# A minibinder against a Microgenomates HIT domain-containing protein

## The starting design

The starting design was a 94-residue minibinder that rested a helix and a strand against its target, a HIT domain-containing protein from the unclassified Microgenomates group. All structures here were computed, so every effect on binding is a prediction and none is a measurement.

Target sequence: MKQCPFCQIVNKQIPALTVYEDRDFMAFLDIYPKVYGHTLVIPKKHYRWVYDVKPYTKYWQLARQIGLAALRAFNARWISFMTVGEEVPHAHIHVLPRTEADHQPAVVNFSKIVKLSRNQLKAIAIRLKQEMGGV

Starting binder sequence: GPSSAEASEKAARALAKLRKLIYLIIAEEEGDEEWEEDEESFESFFSFAANNIVKPPWVSDFEKKGDKLTLTVAYFLPGSSEIQTAELELTKKR

The binder's first helix lay against a helix near the target's C-terminus. Its Leu21, Ile25 and Glu28 gathered around target Ile126, while its Lys17 and Glu29 formed salt bridges with target Glu131 and Lys122, respectively. From the binder's second strand, Trp58 reached target Tyr36, Phe74 and Arg127, and Phe62 covered target Asn119, Lys122 and Ala123. Binder loop residues Lys55 and Phe76 met target Asn75.

Each design was made from, and compared with, the best one so far, called the template.

## Design 1: L21E+D61P+F76Y

In the binder, helical Leu21 had lain against target Ile126 and Arg127, strand residue Asp61 against target Gln120, and loop residue Phe76 against target Asn75. Together, the mutations were predicted to diminish binding greatly, and no reliable binding mode emerged. Glutamate puts charge beside a hydrophobic side chain, and proline removes a strand's backbone NH. Either could have done harm, but the effects were not separated.

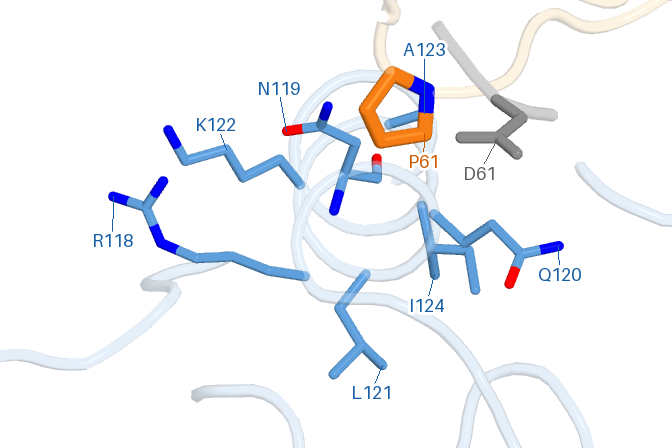
D61P laid onto the earlier design's pose near target Asn119, Gln120 and Ala123, with the old side chain gray, the new one orange and target residues blue. These views use one predicted model apiece and draw its polar contacts as dashes; the text counts only contacts that most of the models share.

## Design 2: V59E

Val59, on the binder's second strand, only grazed target Ala123. With glutamate there, the binder was far less likely to bind, by the model, and could not be placed with confidence. So light a contact did not explain the loss. The position may need a compact, β-branched side chain to fit its surroundings or support the strand.

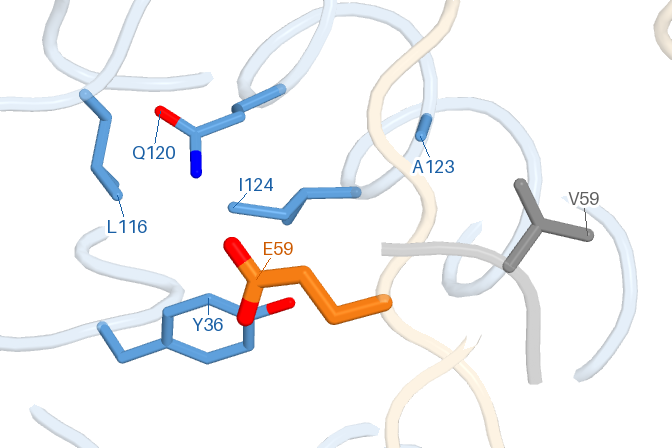
V59E laid onto the earlier design's pose, with target Tyr36, Leu116, Gln120, Ala123 and Ile124.

## Design 3: W58F

Binder Trp58 hydrogen-bonded to target Tyr36 and leaned on target Phe74 and Arg127. Phenylalanine was computed to be roughly neutral. It gave up the hydrogen bond and the arginine contact but nestled against target Tyr36 and Phe74. An aromatic ring among aromatic neighbors apparently sufficed, and the template kept its tryptophan.

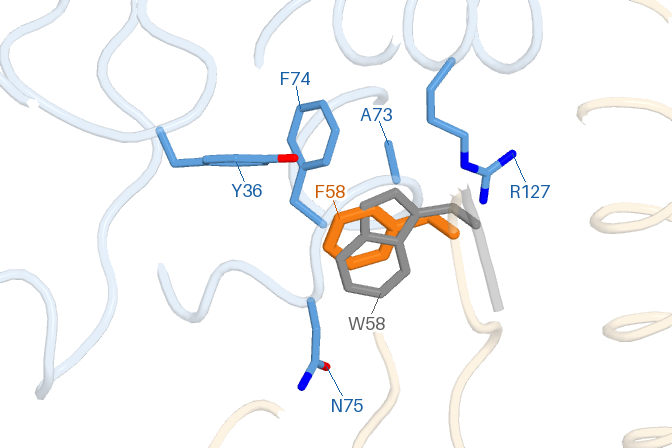
W58F with target Tyr36, Phe74 and Arg127.

## Design 4: S60I+E63F+F76Y

On the binder's second strand, Ser60 brushed target Tyr36, Gln120 and Ala123, and Glu63 brushed target Asn119. Binder Phe76 rested on target Asn75. Predicted binding stayed about the same. Ile60 and Phe63 remained in glancing contact, and Tyr76 kept the asparagine, so the added hydrophobic surface seemed to find little to cover. This also made F76Y a less likely cause of the loss in design 1.

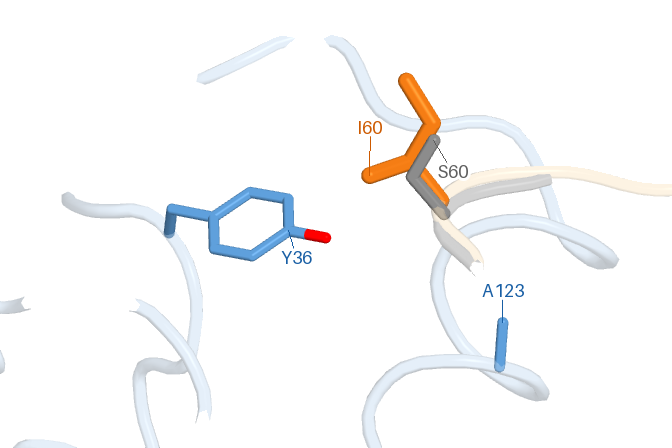
S60I beside target Tyr36 and Ala123.

## Design 5: E6K+Q84K

Neither Glu6, in the binder's first helix, nor Gln84, in its fourth strand, had a lasting contact with the target. The pair of lysines left predicted binding essentially unchanged. They made no lasting contacts either, and their charge was probably too remote to matter.

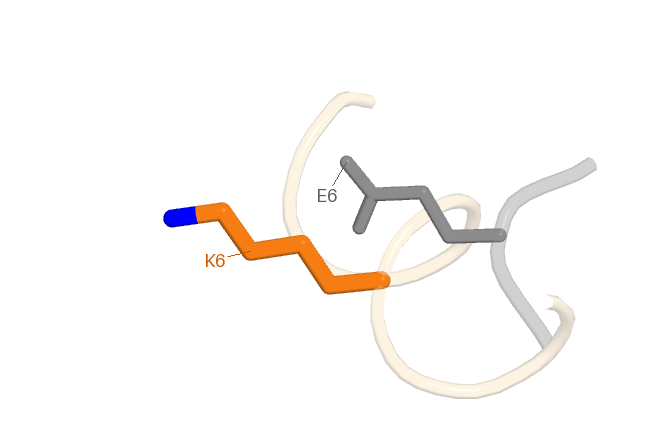
E6K, with no target residue close enough to be drawn.

## Design 6: V59F

This mutation exchanged binder Val59, at the fringe of target Ala123, for an aromatic residue. It was predicted to destabilize the complex severely, leaving no dependable pose. Because phenylalanine is uncharged, charge could not be the common explanation for this result and that of V59E. Both replacements are longer than valine and lack its β-branch, which pointed to shape.

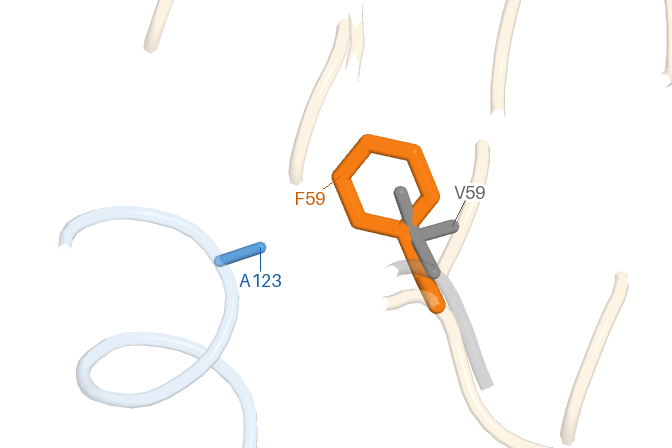
V59F near target Ala123.

## Design 7: F76M

The ring of binder Phe76 lay against target Asn75. With methionine in this loop, the design was predicted to bind about as well as the template. Met76 preserved the contact, and elsewhere binder Leu24 settled against target Gln130. The asparagine seemed not to need an aromatic partner. The starting design remained the template.

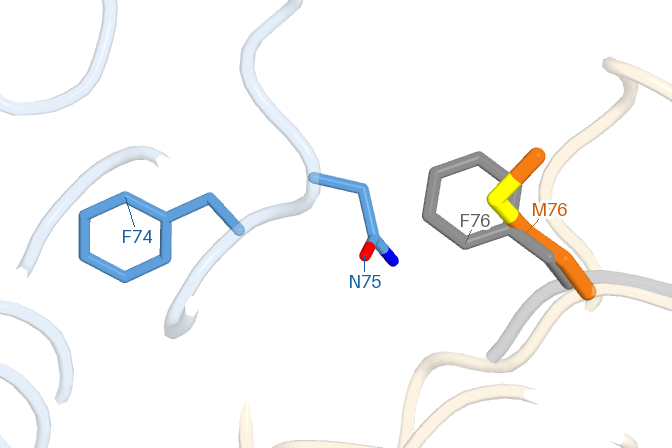
F76M with target Phe74 and Asn75.

## Design 8: K20E

Lys20, in the binder's first helix, had no persistent partner on the target. Reversing its charge was predicted to boost binding greatly, and this design became the template. Glu20 hydrogen-bonded to target Gln130, and binder Leu24 came to rest on the same glutamine.

The Leu24 contact had appeared without benefit in design 7, so the glutamate itself was the likelier source of the gain. A carboxylate is a good acceptor for glutamine's amide NH₂, and negative charge may also suit a target helix bearing Arg127 and Lys129.

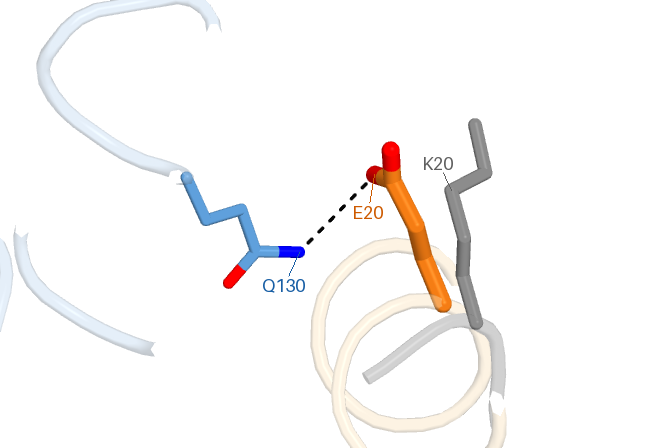
K20E with target Gln130.

## Design 9: F62M

Binder Phe62 spread across target Asn119, Lys122 and Ala123, and made a backbone hydrogen bond with that asparagine. Methionine was computed to be highly unfavorable, and the model found no convincing placement for the binder. A backbone bond does not require a particular side chain, so the loss probably lay with the ring. A broad, rigid face can cover a small alanine and its neighbors in a way that a flexible chain cannot.

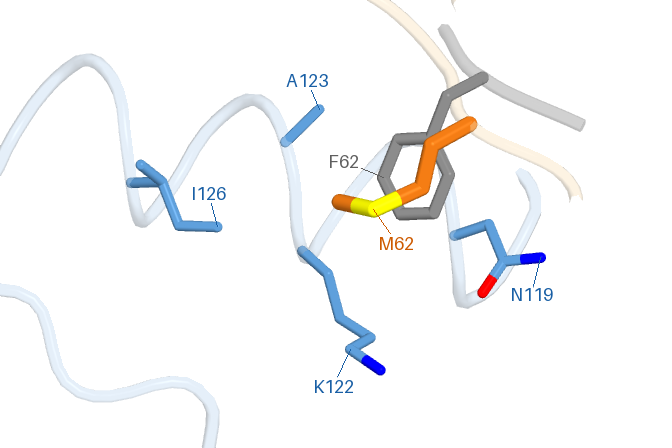
F62M with target Asn119, Lys122, Ala123 and Ile126.

## Design 10: A14D+L21E+I25V

All three mutations fell in the binder's first helix. Ala14 had no regular target contact, Leu21 touched target Ile126 and Arg127, and Ile25 touched target Ile126. The design was predicted to bind worse.

Asp14 found no partner, and Val25 stayed on the isoleucine. Glu21 formed a salt bridge with target Arg127 but left Ile126. Binder Pro57 gained a backbone hydrogen bond to that arginine, while binder Glu20 lost its bond to target Gln130. The new polar contacts apparently did not repay these losses, although no single mutation could be blamed.

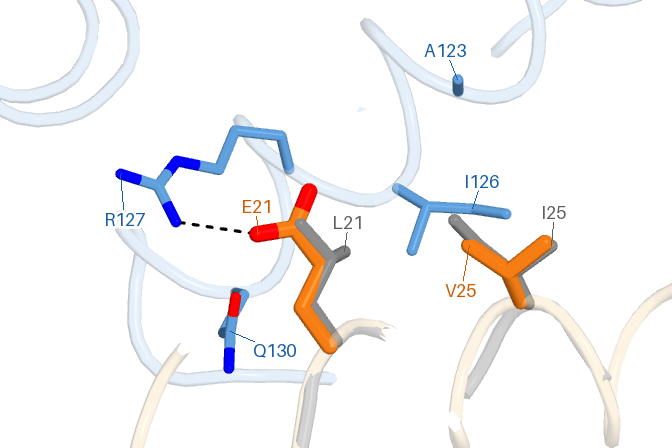
L21E and I25V with target Ala123, Ile126, Arg127 and Gln130.

## Design 11: D61N

Asp61, on the binder's second strand, sat against target Gln120. Its amide counterpart made no appreciable difference to predicted binding and was not retained. Asn61 held the same contact, and binder Leu21 additionally reached target Gln130. Negative charge therefore seemed dispensable at this position.

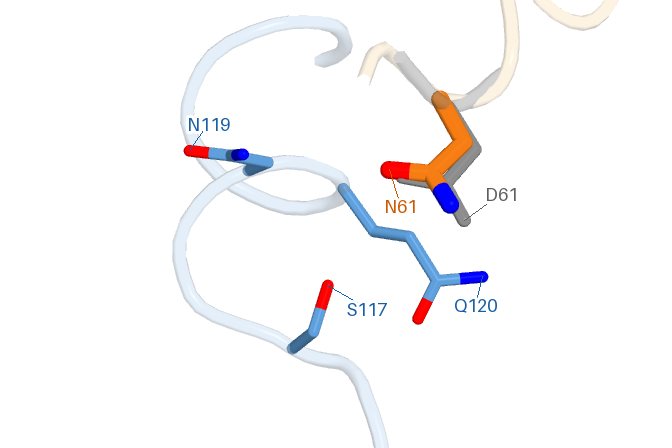
D61N with target Ser117, Asn119 and Gln120.

## Design 12: K55R+D61N+I83K

Binder Lys55 rested on target Asn75 and binder Asp61 on target Gln120, while Ile83, in a binder loop, made no sustained contact. The combination was predicted to stabilize the complex, and all three mutations joined K20E in the template.

Arg55 and Asn61 kept the same partners, and Lys83 acquired none. Arg55 also lay near the like charge of target Arg77, so the contacts did not account for the gain. D61N had been neutral alone, suggesting a role for the other mutations or for the combination.

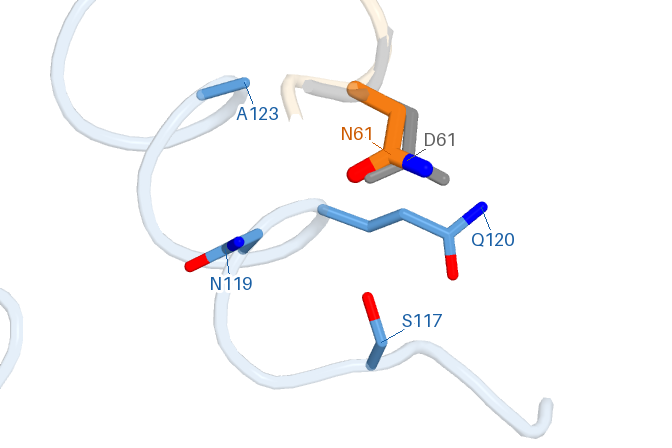
D61N with target Ser117, Asn119, Gln120 and Ala123.

## Design 13: L21Y+R55N+F76M

In the template, binder Leu21 touched target Ile126, Arg127 and Gln130, and binder Arg55 and Phe76 both touched target Asn75. By the model, the mutated design was much less likely to bind.

Tyr21 kept the arginine and glutamine but lost target Ile126. Asn55 stayed on target Asn75, Met76 only skimmed it, and binder Trp58 no longer packed against target Tyr36. F76M had been tolerated alone on an earlier template, so suspicion fell mainly on the other mutations. Tyrosine may have fitted the leucine's space poorly.

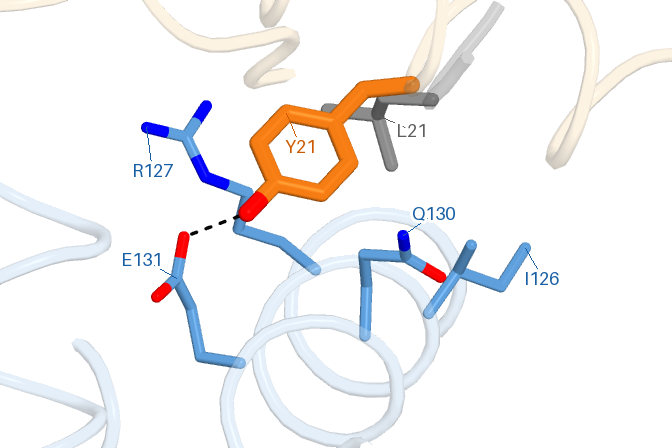
L21Y with target Ile126, Arg127, Gln130 and Glu131.

## Design 14: L21Y+N61W

Aromatic residues replaced binder Leu21, which contacted target Ile126, Arg127 and Gln130, and binder Asn61, which contacted target Gln120. The pair was computed to be strongly unfavorable, with no trustworthy bound arrangement. Either ring might have crowded the interface. Every design that replaced Leu21 had fared worse, though always with other mutations present.

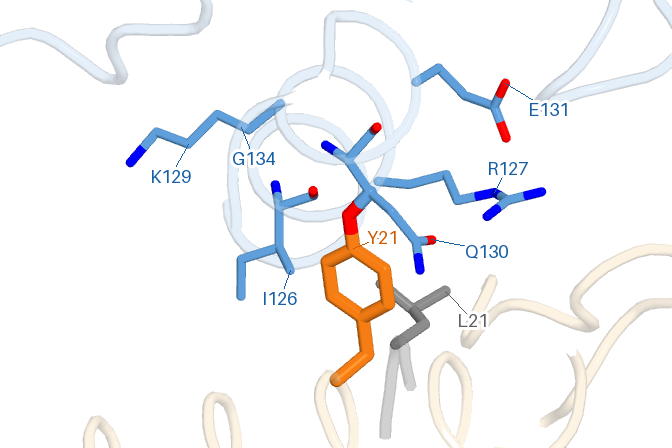
L21Y with target Ile126, Arg127, Lys129, Gln130 and Glu131.

## Design 15: S41T+K64R

Ser41, in the binder's second helix, and Lys64, in its second strand, had no consistent contact with the target. The design was predicted to bind better and became the template. Neither Thr41 nor Arg64 engaged the target, so direct contacts offered no explanation. An effect on the binder's own fold was possible, but neither mutation was tested alone.

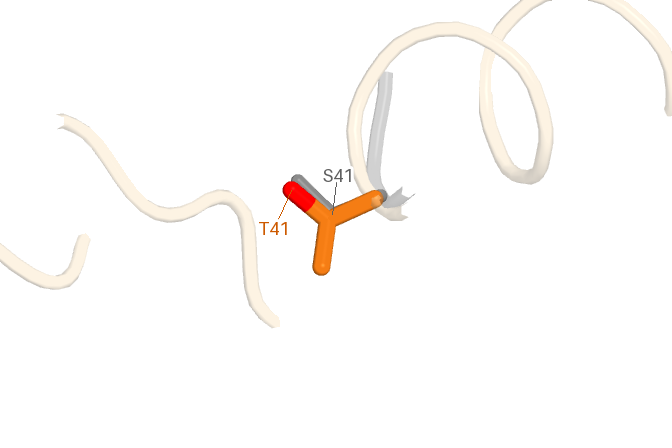
S41T, with no target residue near enough to be drawn.

## Design 16: V59M

Methionine took the place of binder Val59, which made only marginal contact with target Ala123. The mutation was predicted to diminish binding sharply, and the binder had no well-defined pose. Charged, aromatic and flexible nonpolar replacements had now all fared alike. Valine's short, branched shape was probably what the position required.

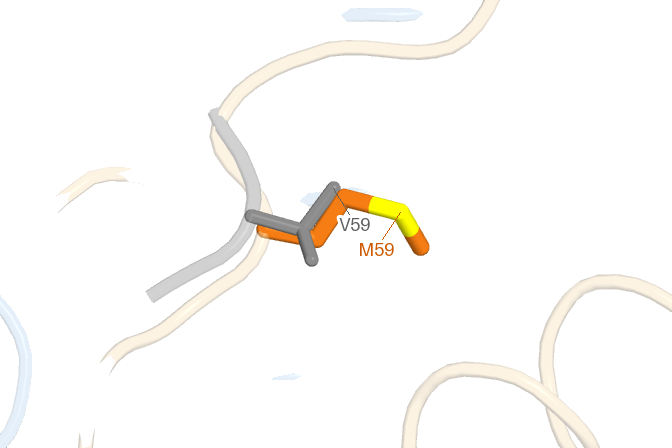
V59M, with no target residue within drawing range.

## The resulting binder

Design 15 was the best overall, carrying K20E+S41T+K55R+D61N+K64R+I83K. It was predicted to bind far better than the starting design, with a confidently modeled interface. The original arrangement persisted, but target Gln130 was now engaged by binder Glu20 and Leu24 and through a backbone hydrogen bond with binder Lys17. Binder Glu28 also formed a salt bridge with target Lys129.

Final binder sequence: GPSSAEASEKAARALAKLRELIYLIIAEEEGDEEWEEDEETFESFFSFAANNIVRPPWVSNFERKGDKLTLTVAYFLPGSSEKQTAELELTKKR

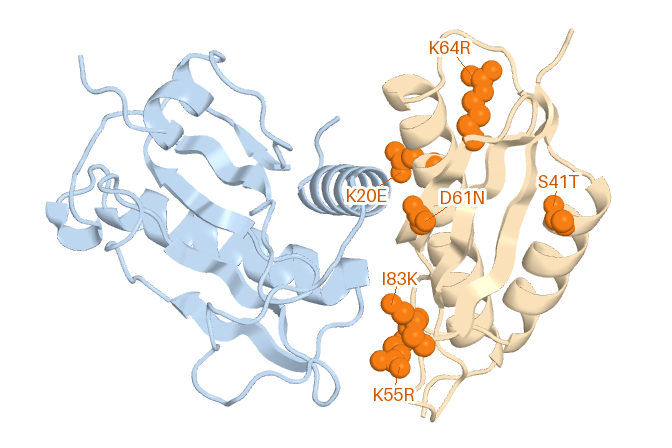
The whole final complex, with the target pale blue, the binder pale orange and the side chains that differ from the start as orange spheres.

## What this target wants from a binder

The predictions favored a binder helix that covered target Ile126 with aliphatic side chains, Leu21 and Ile25, and surrounded them with complementary polar groups. The clearest single gain came from binder Glu20, a hydrogen-bonding partner for target Gln130. Binder Lys17, Glu28 and Glu29 paired with target Glu131, Lys129 and Lys122, respectively, although their importance was not tested.

On the binder's strand, the predictions favored phenylalanine at 62 over target Ala123, compact valine at 59, and either tryptophan or phenylalanine at 58 beside target Tyr36 and Phe74. Binder position 61 accepted aspartate or asparagine, and position 76 tolerated tyrosine or methionine. Binder Thr41, Arg55, Arg64 and Lys83 were favored only within combinations, for reasons the contacts did not reveal.

The predictions argued most clearly against longer side chains at binder position 59 and against losing the ring at 62. Less directly, they discouraged glutamate or tyrosine at 21 and proline or tryptophan at 61.